Fitting a minibinder to a YwqK family antitoxin

The surface this binder covers is a spread of beta strands and connecting loops, rich in phenylalanine and tyrosine and dotted with charged side chains. It belongs to a YwqK family antitoxin from Empedobacter.

Target sequence: MSKYFLFLLLICSETFVFSQFQNKQLFEEVKRYENGKIKTIIGLNEYDKREGITYEYFPNGLLFRETSYVNDKKEGMEITYFPNSVIESRGLFINDLAEGAFQYFYKNGKPFATLVFQNNLLVTAKDCYTSKGEIVYCGPINNGNGVFLKYDKKGNLISKDYYKNGVFQRSEHVEVNLKK

The 63-residue minibinder meets it with two strands, the neighbouring loops and its second helix.

Starting design: MEREELKELAREALEAVKNSDASFKFTVYPGGSFSLYMSDDDDNAYTKDEAIFLLERALEDLE

A model of the two together, with the target as the first chain:
Amino acid sequence: MSKYFLFLLLICSETFVFSQFQNKQLFEEVKRYENGKIKTIIGLNEYDKREGITYEYFPNGLLFRETSYVNDKKEGMEITYFPNSVIESRGLFINDLAEGAFQYFYKNGKPFATLVFQNNLLVTAKDCYTSKGEIVYCGPINNGNGVFLKYDKKGNLISKDYYKNGVFQRSEHVEVNLKK
Amino acid sequence: MEREELKELAREALEAVKNSDASFKFTVYPGGSFSLYMSDDDDNAYTKDEAIFLLERALEDLE
Repeated sequence: MSKYFLFLLLICSETFVFSQFQNKQLFEEVKRYENGKIKTIIGLNEYDKREGITYEYFPNGLLFRETSYVNDKKEGMEITYFPNSVIESRGLFINDLAEGAFQYFYKNGKPFATLVFQNNLLVTAKDCYTSKGEIVYCGPINNGNGVFLKYDKKGNLISKDYYKNGVFQRSEHVEVNLKK
Repeated sequence: MEREELKELAREALEAVKNSDASFKFTVYPGGSFSLYMSDDDDNAYTKDEAIFLLERALEDLE
């Protein structure tokens, strides 16, 4: 269907209305570090707006981030990686806004936490673990209000992240006992 | 938190990391906020150079 609308618009006019009806990735822009390794591969449409997947790399040449775009807006999955290629986070964007569950992981591949967003605003946290795989309490955070709790590998509380109406306010770091 | 306030915090964090020999846990969340703290957990920590890279990228994302 979109091809036929495109055909009709081309007969009458070559306007930005054509671009609003159908965008596709036409080419890629490659940016490099000074050592020649790829830094970024950017999918672009005919209007030089991001379209498709943008890939970003660590200086070591391994993938850092994959982000899906439609006309310069995040649309679809975003996945980040640790420098060892293990997934660090993944989540969905709709019209540039975080939506639904964002999963975060430790460097060893075990789950860290799931943060749930709505229209880019934090709603709650669930499925929280230590890096050793022990279940921990994510904190009293409901409807975007409260505290998200973070723990060391032994299960000791090390950070409190405060949220109000889905917006991060501040972090309070808890001093760790230097003795066992 | 406002975008300009986040940029200022990221710049301060970047300078703190540059002046430290510690390893760090670093996470960036939707909207550009981030968490940064010192960590000796090999399964959770970035090196100094990795944290610098990530903070510089977070600043670029806030531009």

All structures and binding effects here are computed, not measured. Each mutant carries two swaps in the binder and is compared with the current lead, initially the starting design.

Problem: Which binds more strongly, the start or V28->K with E50->R?

Solution: The start, by a wide predicted margin. Binder V28, on the first strand, only grazes target Y104, while helical E50 rests on target P83 and pairs with target K107. Arginine could repel that lysine, but the mutant cannot be placed reliably, so the cause is uncertain.

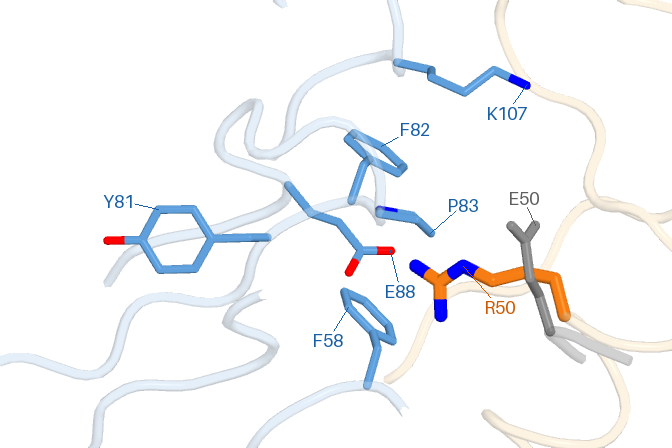
E50->R near target P83 and K107, with the old side chain gray, the new one orange and target residues blue. Throughout, dashed lines are the polar contacts of just the one model drawn; some don't hold up in repeat predictions, and the text doesn't count them.

Problem: What should we expect from K25->E with D61->K?

Solution: Binding is likely much impaired. Binder position 25 loses its packing against target F112. On the helix, lysine 61 pairs with target E56, but gives up the salt bridge to target R65 and sits near the positive charges of target R50 and R65. Reversing the charge seems to trade one repulsion for another.

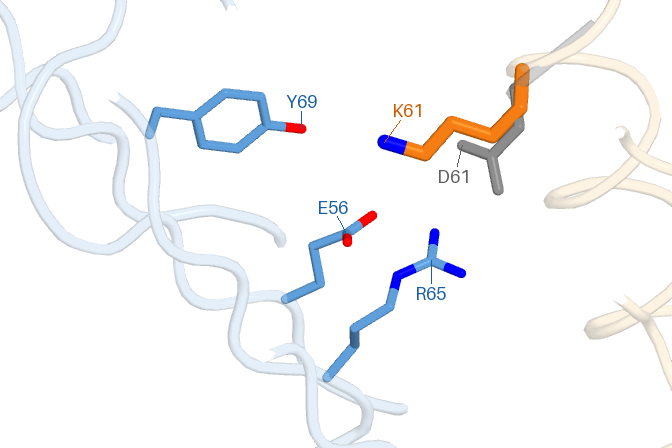
D61->K near target E56 and R65.

Problem: Will E50->Q with R57->L strengthen binding?

Solution: No, predicted binding is far weaker. These helix positions still lie against target P83 and F64, but neutral side chains cannot keep the salt bridges to target K107 and E56. Packing alone appears insufficient at one or both sites.

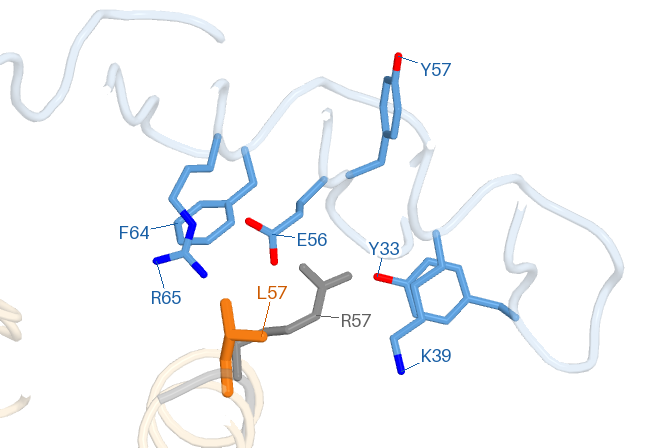
R57->L near target E56 and F64.

Problem: How does F34->L with F53->L rank against the current lead?

Solution: The lead is predicted to bind far more strongly. Binder position 34 only brushes target F168 either way. On the helix, leucine 53 keeps target F58 and P59 but no longer reaches target F64, and binder Y46 loses target P83. A ring may span this aromatic patch better.

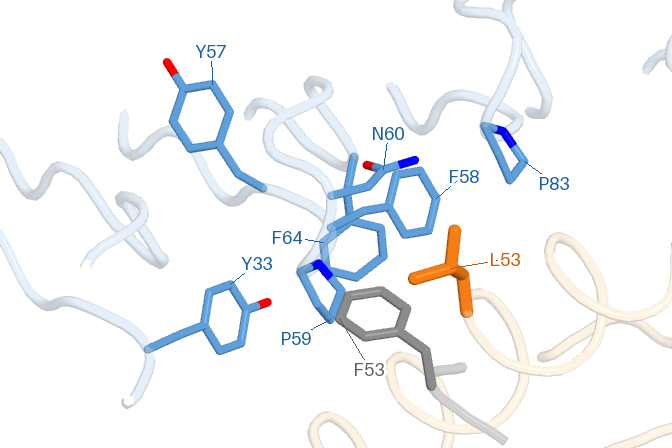
F53->L near target F58, P59 and F64.

Problem: What is the likely effect of N44->Q with R57->K?

Solution: Predicted binding improves, and this mutant becomes the current lead. Loop residue 44 still lies against target Y106. Binder K57 retains arginine's bridge to target E56 and its packing on target F64, though it also comes near the like charge of target R65. These similar contacts do not explain the gain.

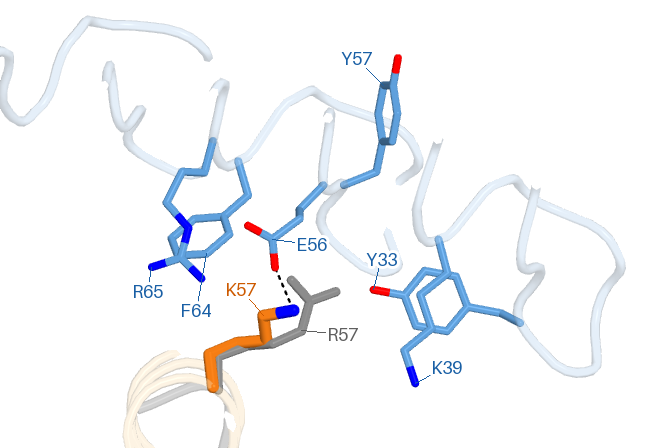
R57->K near target E56, F64 and R65.

Problem: Will D43->E with F53->Y give a firmer hold?

Solution: No, the modelled hold is much weaker. Loop residue 43 keeps its backbone hydrogen bond to target K107 and gains contacts with target S131 and the backbone of target N108, but loses a salt bridge to target K132. Binder Y53 preserves the ring's packing and adds a hydrogen bond to the backbone of target Y57. The new bonds may not repay the lost charge pair or the cost of taking a hydroxyl out of water.

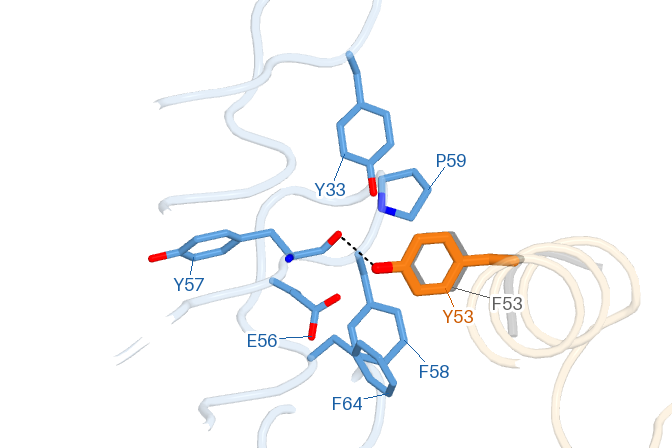
F53->Y near target Y57, F58, P59 and F64.

Problem: Which is stronger, the current lead or Y29->N with Q44->F?

Solution: The lead, by a large computed margin. Binder Y29, on the first strand, lies against target Y104 and L115, and the small, polar asparagine exchanges that for a hydrogen bond to target Y163. Binder F44 extends its contacts from target Y106 to target F82 and F112, but binder K25 and T27 lose their packing. The first strand seems to lose its seat.

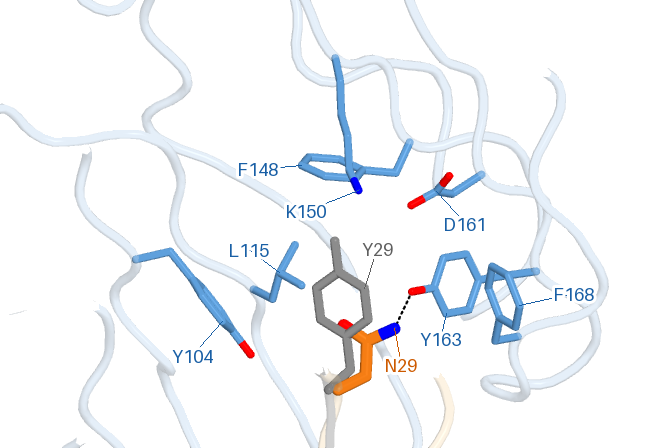
Y29->N near target Y104, L115 and Y163.

Problem: How should Q44->L with E50->R fare?

Solution: Binding is likely much impaired. In the lead, these positions touch target Y106, P83 and K107, but the mutant has no dependable placement to compare. This echoes the earlier E50->R mutant and suggests that positive charge is unwelcome beside target K107, although neither isolates the swap.

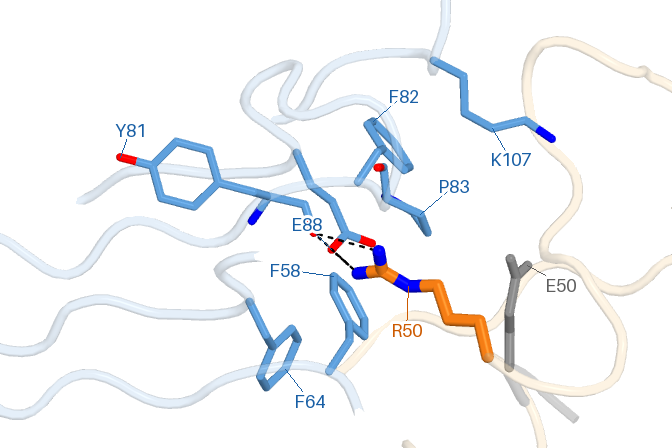
E50->R near target F82, P83 and K107.

Problem: Will K57->R with D61->E engage the target more strongly?

Solution: No, far less strongly in the prediction. The helix keeps its salt bridges to target E56 and R65. However, arginine 57 leaves target F64 and approaches the positive target K39, while binder D43 loses its bridge to target K132. Side-chain length and shape may matter among these crowded charges.

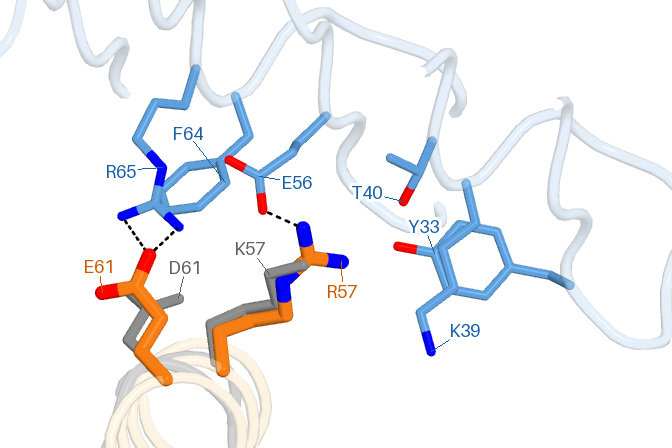
K57->R and D61->E near target K39, E56, F64 and R65.

Problem: Where does D40->E with L54->F rank?

Solution: Far below the current lead in predicted binding. Loop position 40 loses only a glancing touch on target L178. Helical position 54 keeps target F64 and adds target F58, yet binder K25, D41 and D43 lose contacts with target F112, S131 and N108, respectively. The extra bulk may shift the binder as a whole.

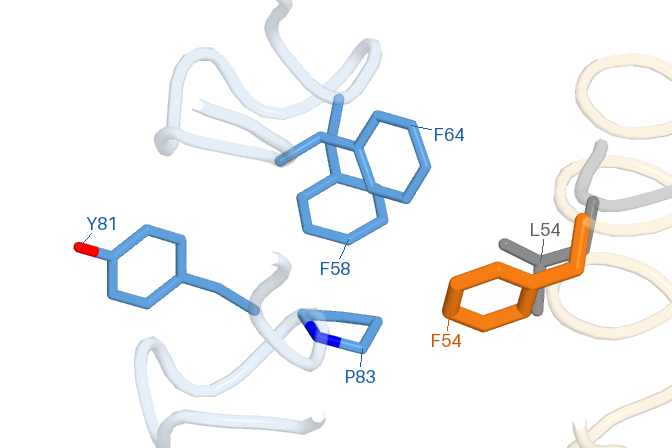
L54->F near target F58 and F64.

Problem: What is the outlook for A45->I with L54->N?

Solution: Much weaker binding is expected. Loop residue 45 still bonds to target K107 through its backbone, but binder N54 hardly reaches target F64, where leucine sat snugly. Binder K25 and Y46 also lose packing, despite new hydrogen bonds from the loop. A polar amide is plausibly a poor partner for this greasy patch.

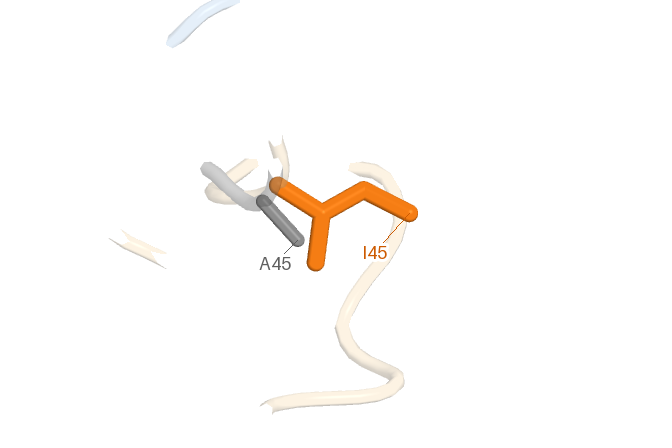
A45->I, with no target residue close enough to draw.

Problem: Will F26->L with E63->S tighten binding?

Solution: Yes, binding is predicted to be stronger, and this mutant becomes the current lead. Neither binder position, on the first strand or at the chain's end, has a lasting target contact before or after. Binder P30 gains packing against target F93, so a subtle change in the binder's shape is possible, but direct contacts offer no explanation.

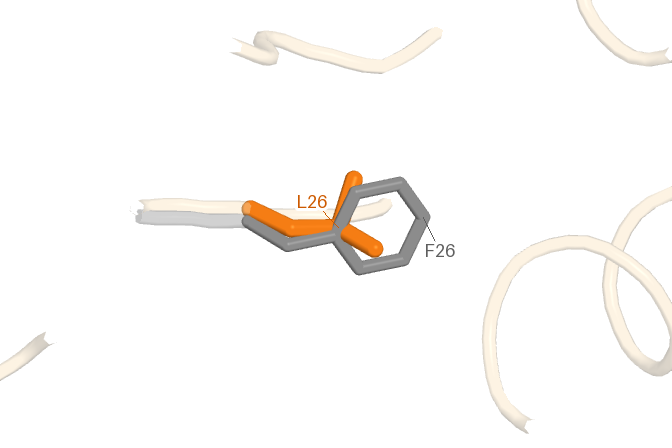
F26->L, with no target residue close enough to draw.

Problem: Which holds better, the current lead or S33->G with Y46->L?

Solution: The lead is predicted to hold better. Glycine at binder position 33, on the second strand, all but loses target F168. Loop residue 46 goes from resting on target F82 and P83 to merely skimming target F82 and K107. Both swaps remove contact surface, which gains elsewhere apparently cannot replace.

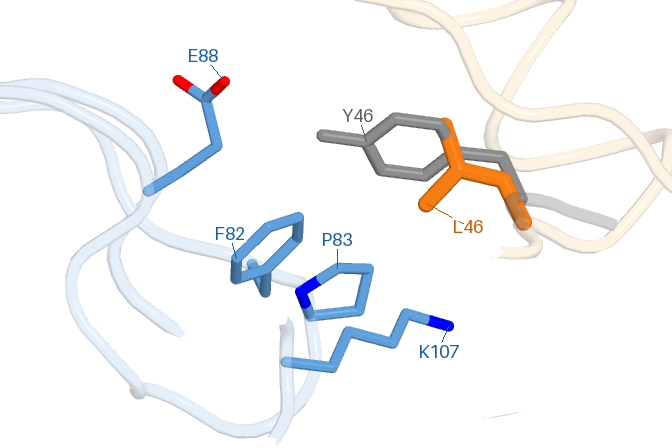
Y46->L near target F82, P83 and K107.

Problem: What should come of P30->N with S35->R?

Solution: Binding is likely much impaired. Binder P30, in the loop between the strands, nestles among target F93, A98, F102 and F117, of which asparagine keeps only the last. Binder position 35 trades a hydrogen bond to target K150 for a bridge to target D161 and packing on target S171. Binder K25, T27 and D43 lose packing too, so new polar contacts again seem a poor exchange.

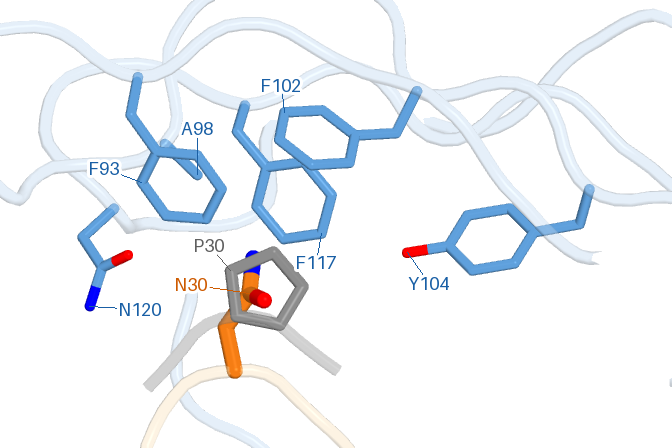
P30->N near target F93, A98, F102 and F117.

Problem: Will A13->S with Y37->H bind more strongly?

Solution: No, predicted binding is about the same, and the lead stays. Binder position 13, in the first helix, makes no persistent target contact. On the second strand, histidine 37 keeps target I158 while losing target S159 and H173, suggesting that a smaller ring is tolerated.

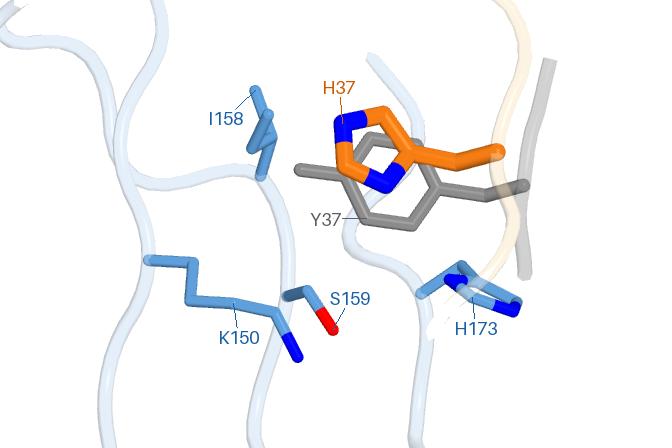
Y37->H near target I158, S159 and H173.

Problem: Which is stronger, the current lead or S33->A with K57->R?

Solution: Neither, as they are predicted to be equivalent, so the lead stays. Binder A33 touches target F168 as serine did, suggesting the hydroxyl is dispensable. Binder R57 keeps both target E56 and F64. Arginine can evidently serve here, which cautions against blaming it alone for the loss with D61->E, or crediting lysine for the earlier gain.

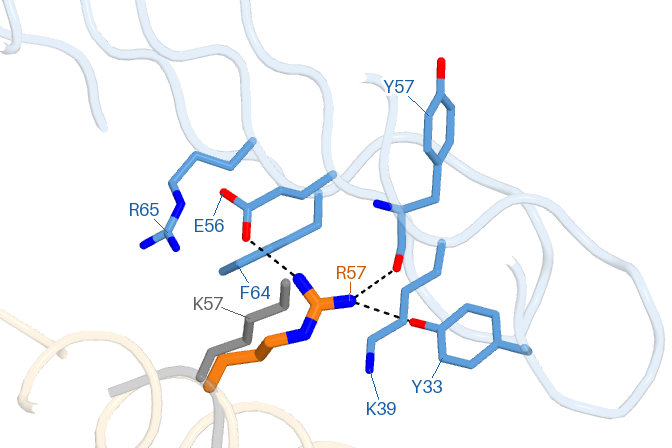
K57->R near target E56, F64 and R65.

The best design overall carries F26->L, N44->Q, R57->K and E63->S. It is predicted to bind better than the start, with a confidently modelled interface.

Final design: MEREELKELAREALEAVKNSDASFKLTVYPGGSFSLYMSDDDDQAYTKDEAIFLLEKALEDLS

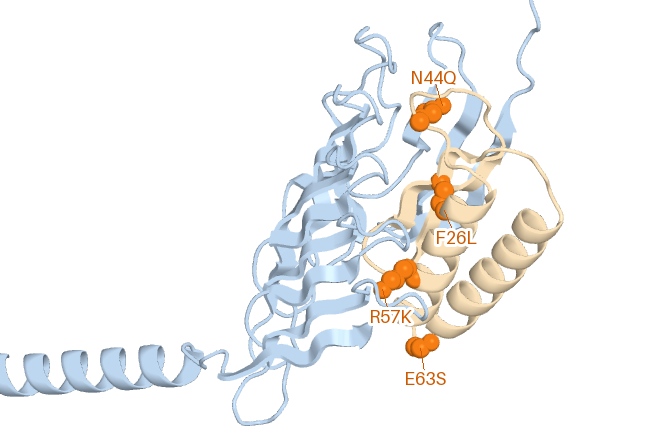
The final complex, with the target pale blue, the binder pale orange and side chains that differ from the start as orange spheres.

The predictions favor preserving close packing across this target's aromatic surface. Along the binder's first strand and turn, that means K25 on target F112, T27 and Y29 on target Y104, and P30 in its phenylalanine-lined pocket. On the second strand, serine or alanine appears to suit position 33, and tyrosine or histidine position 37. The following loop holds target K107 through the backbones of residues 43 and 45, and sets Y46 on target F82 and P83.

On the binder's helix, they favor phenylalanine at 53 and leucine at 54, flanked by matched charges: glutamate 50 for target K107, lysine or arginine 57 for target E56, and aspartate 61 for target R65. Because the swaps come in pairs, each preference is an inference. Together, the predictions argue against reversing or neutralizing those charges, adding bulk at 54, or giving up nonpolar packing for an extra hydrogen bond.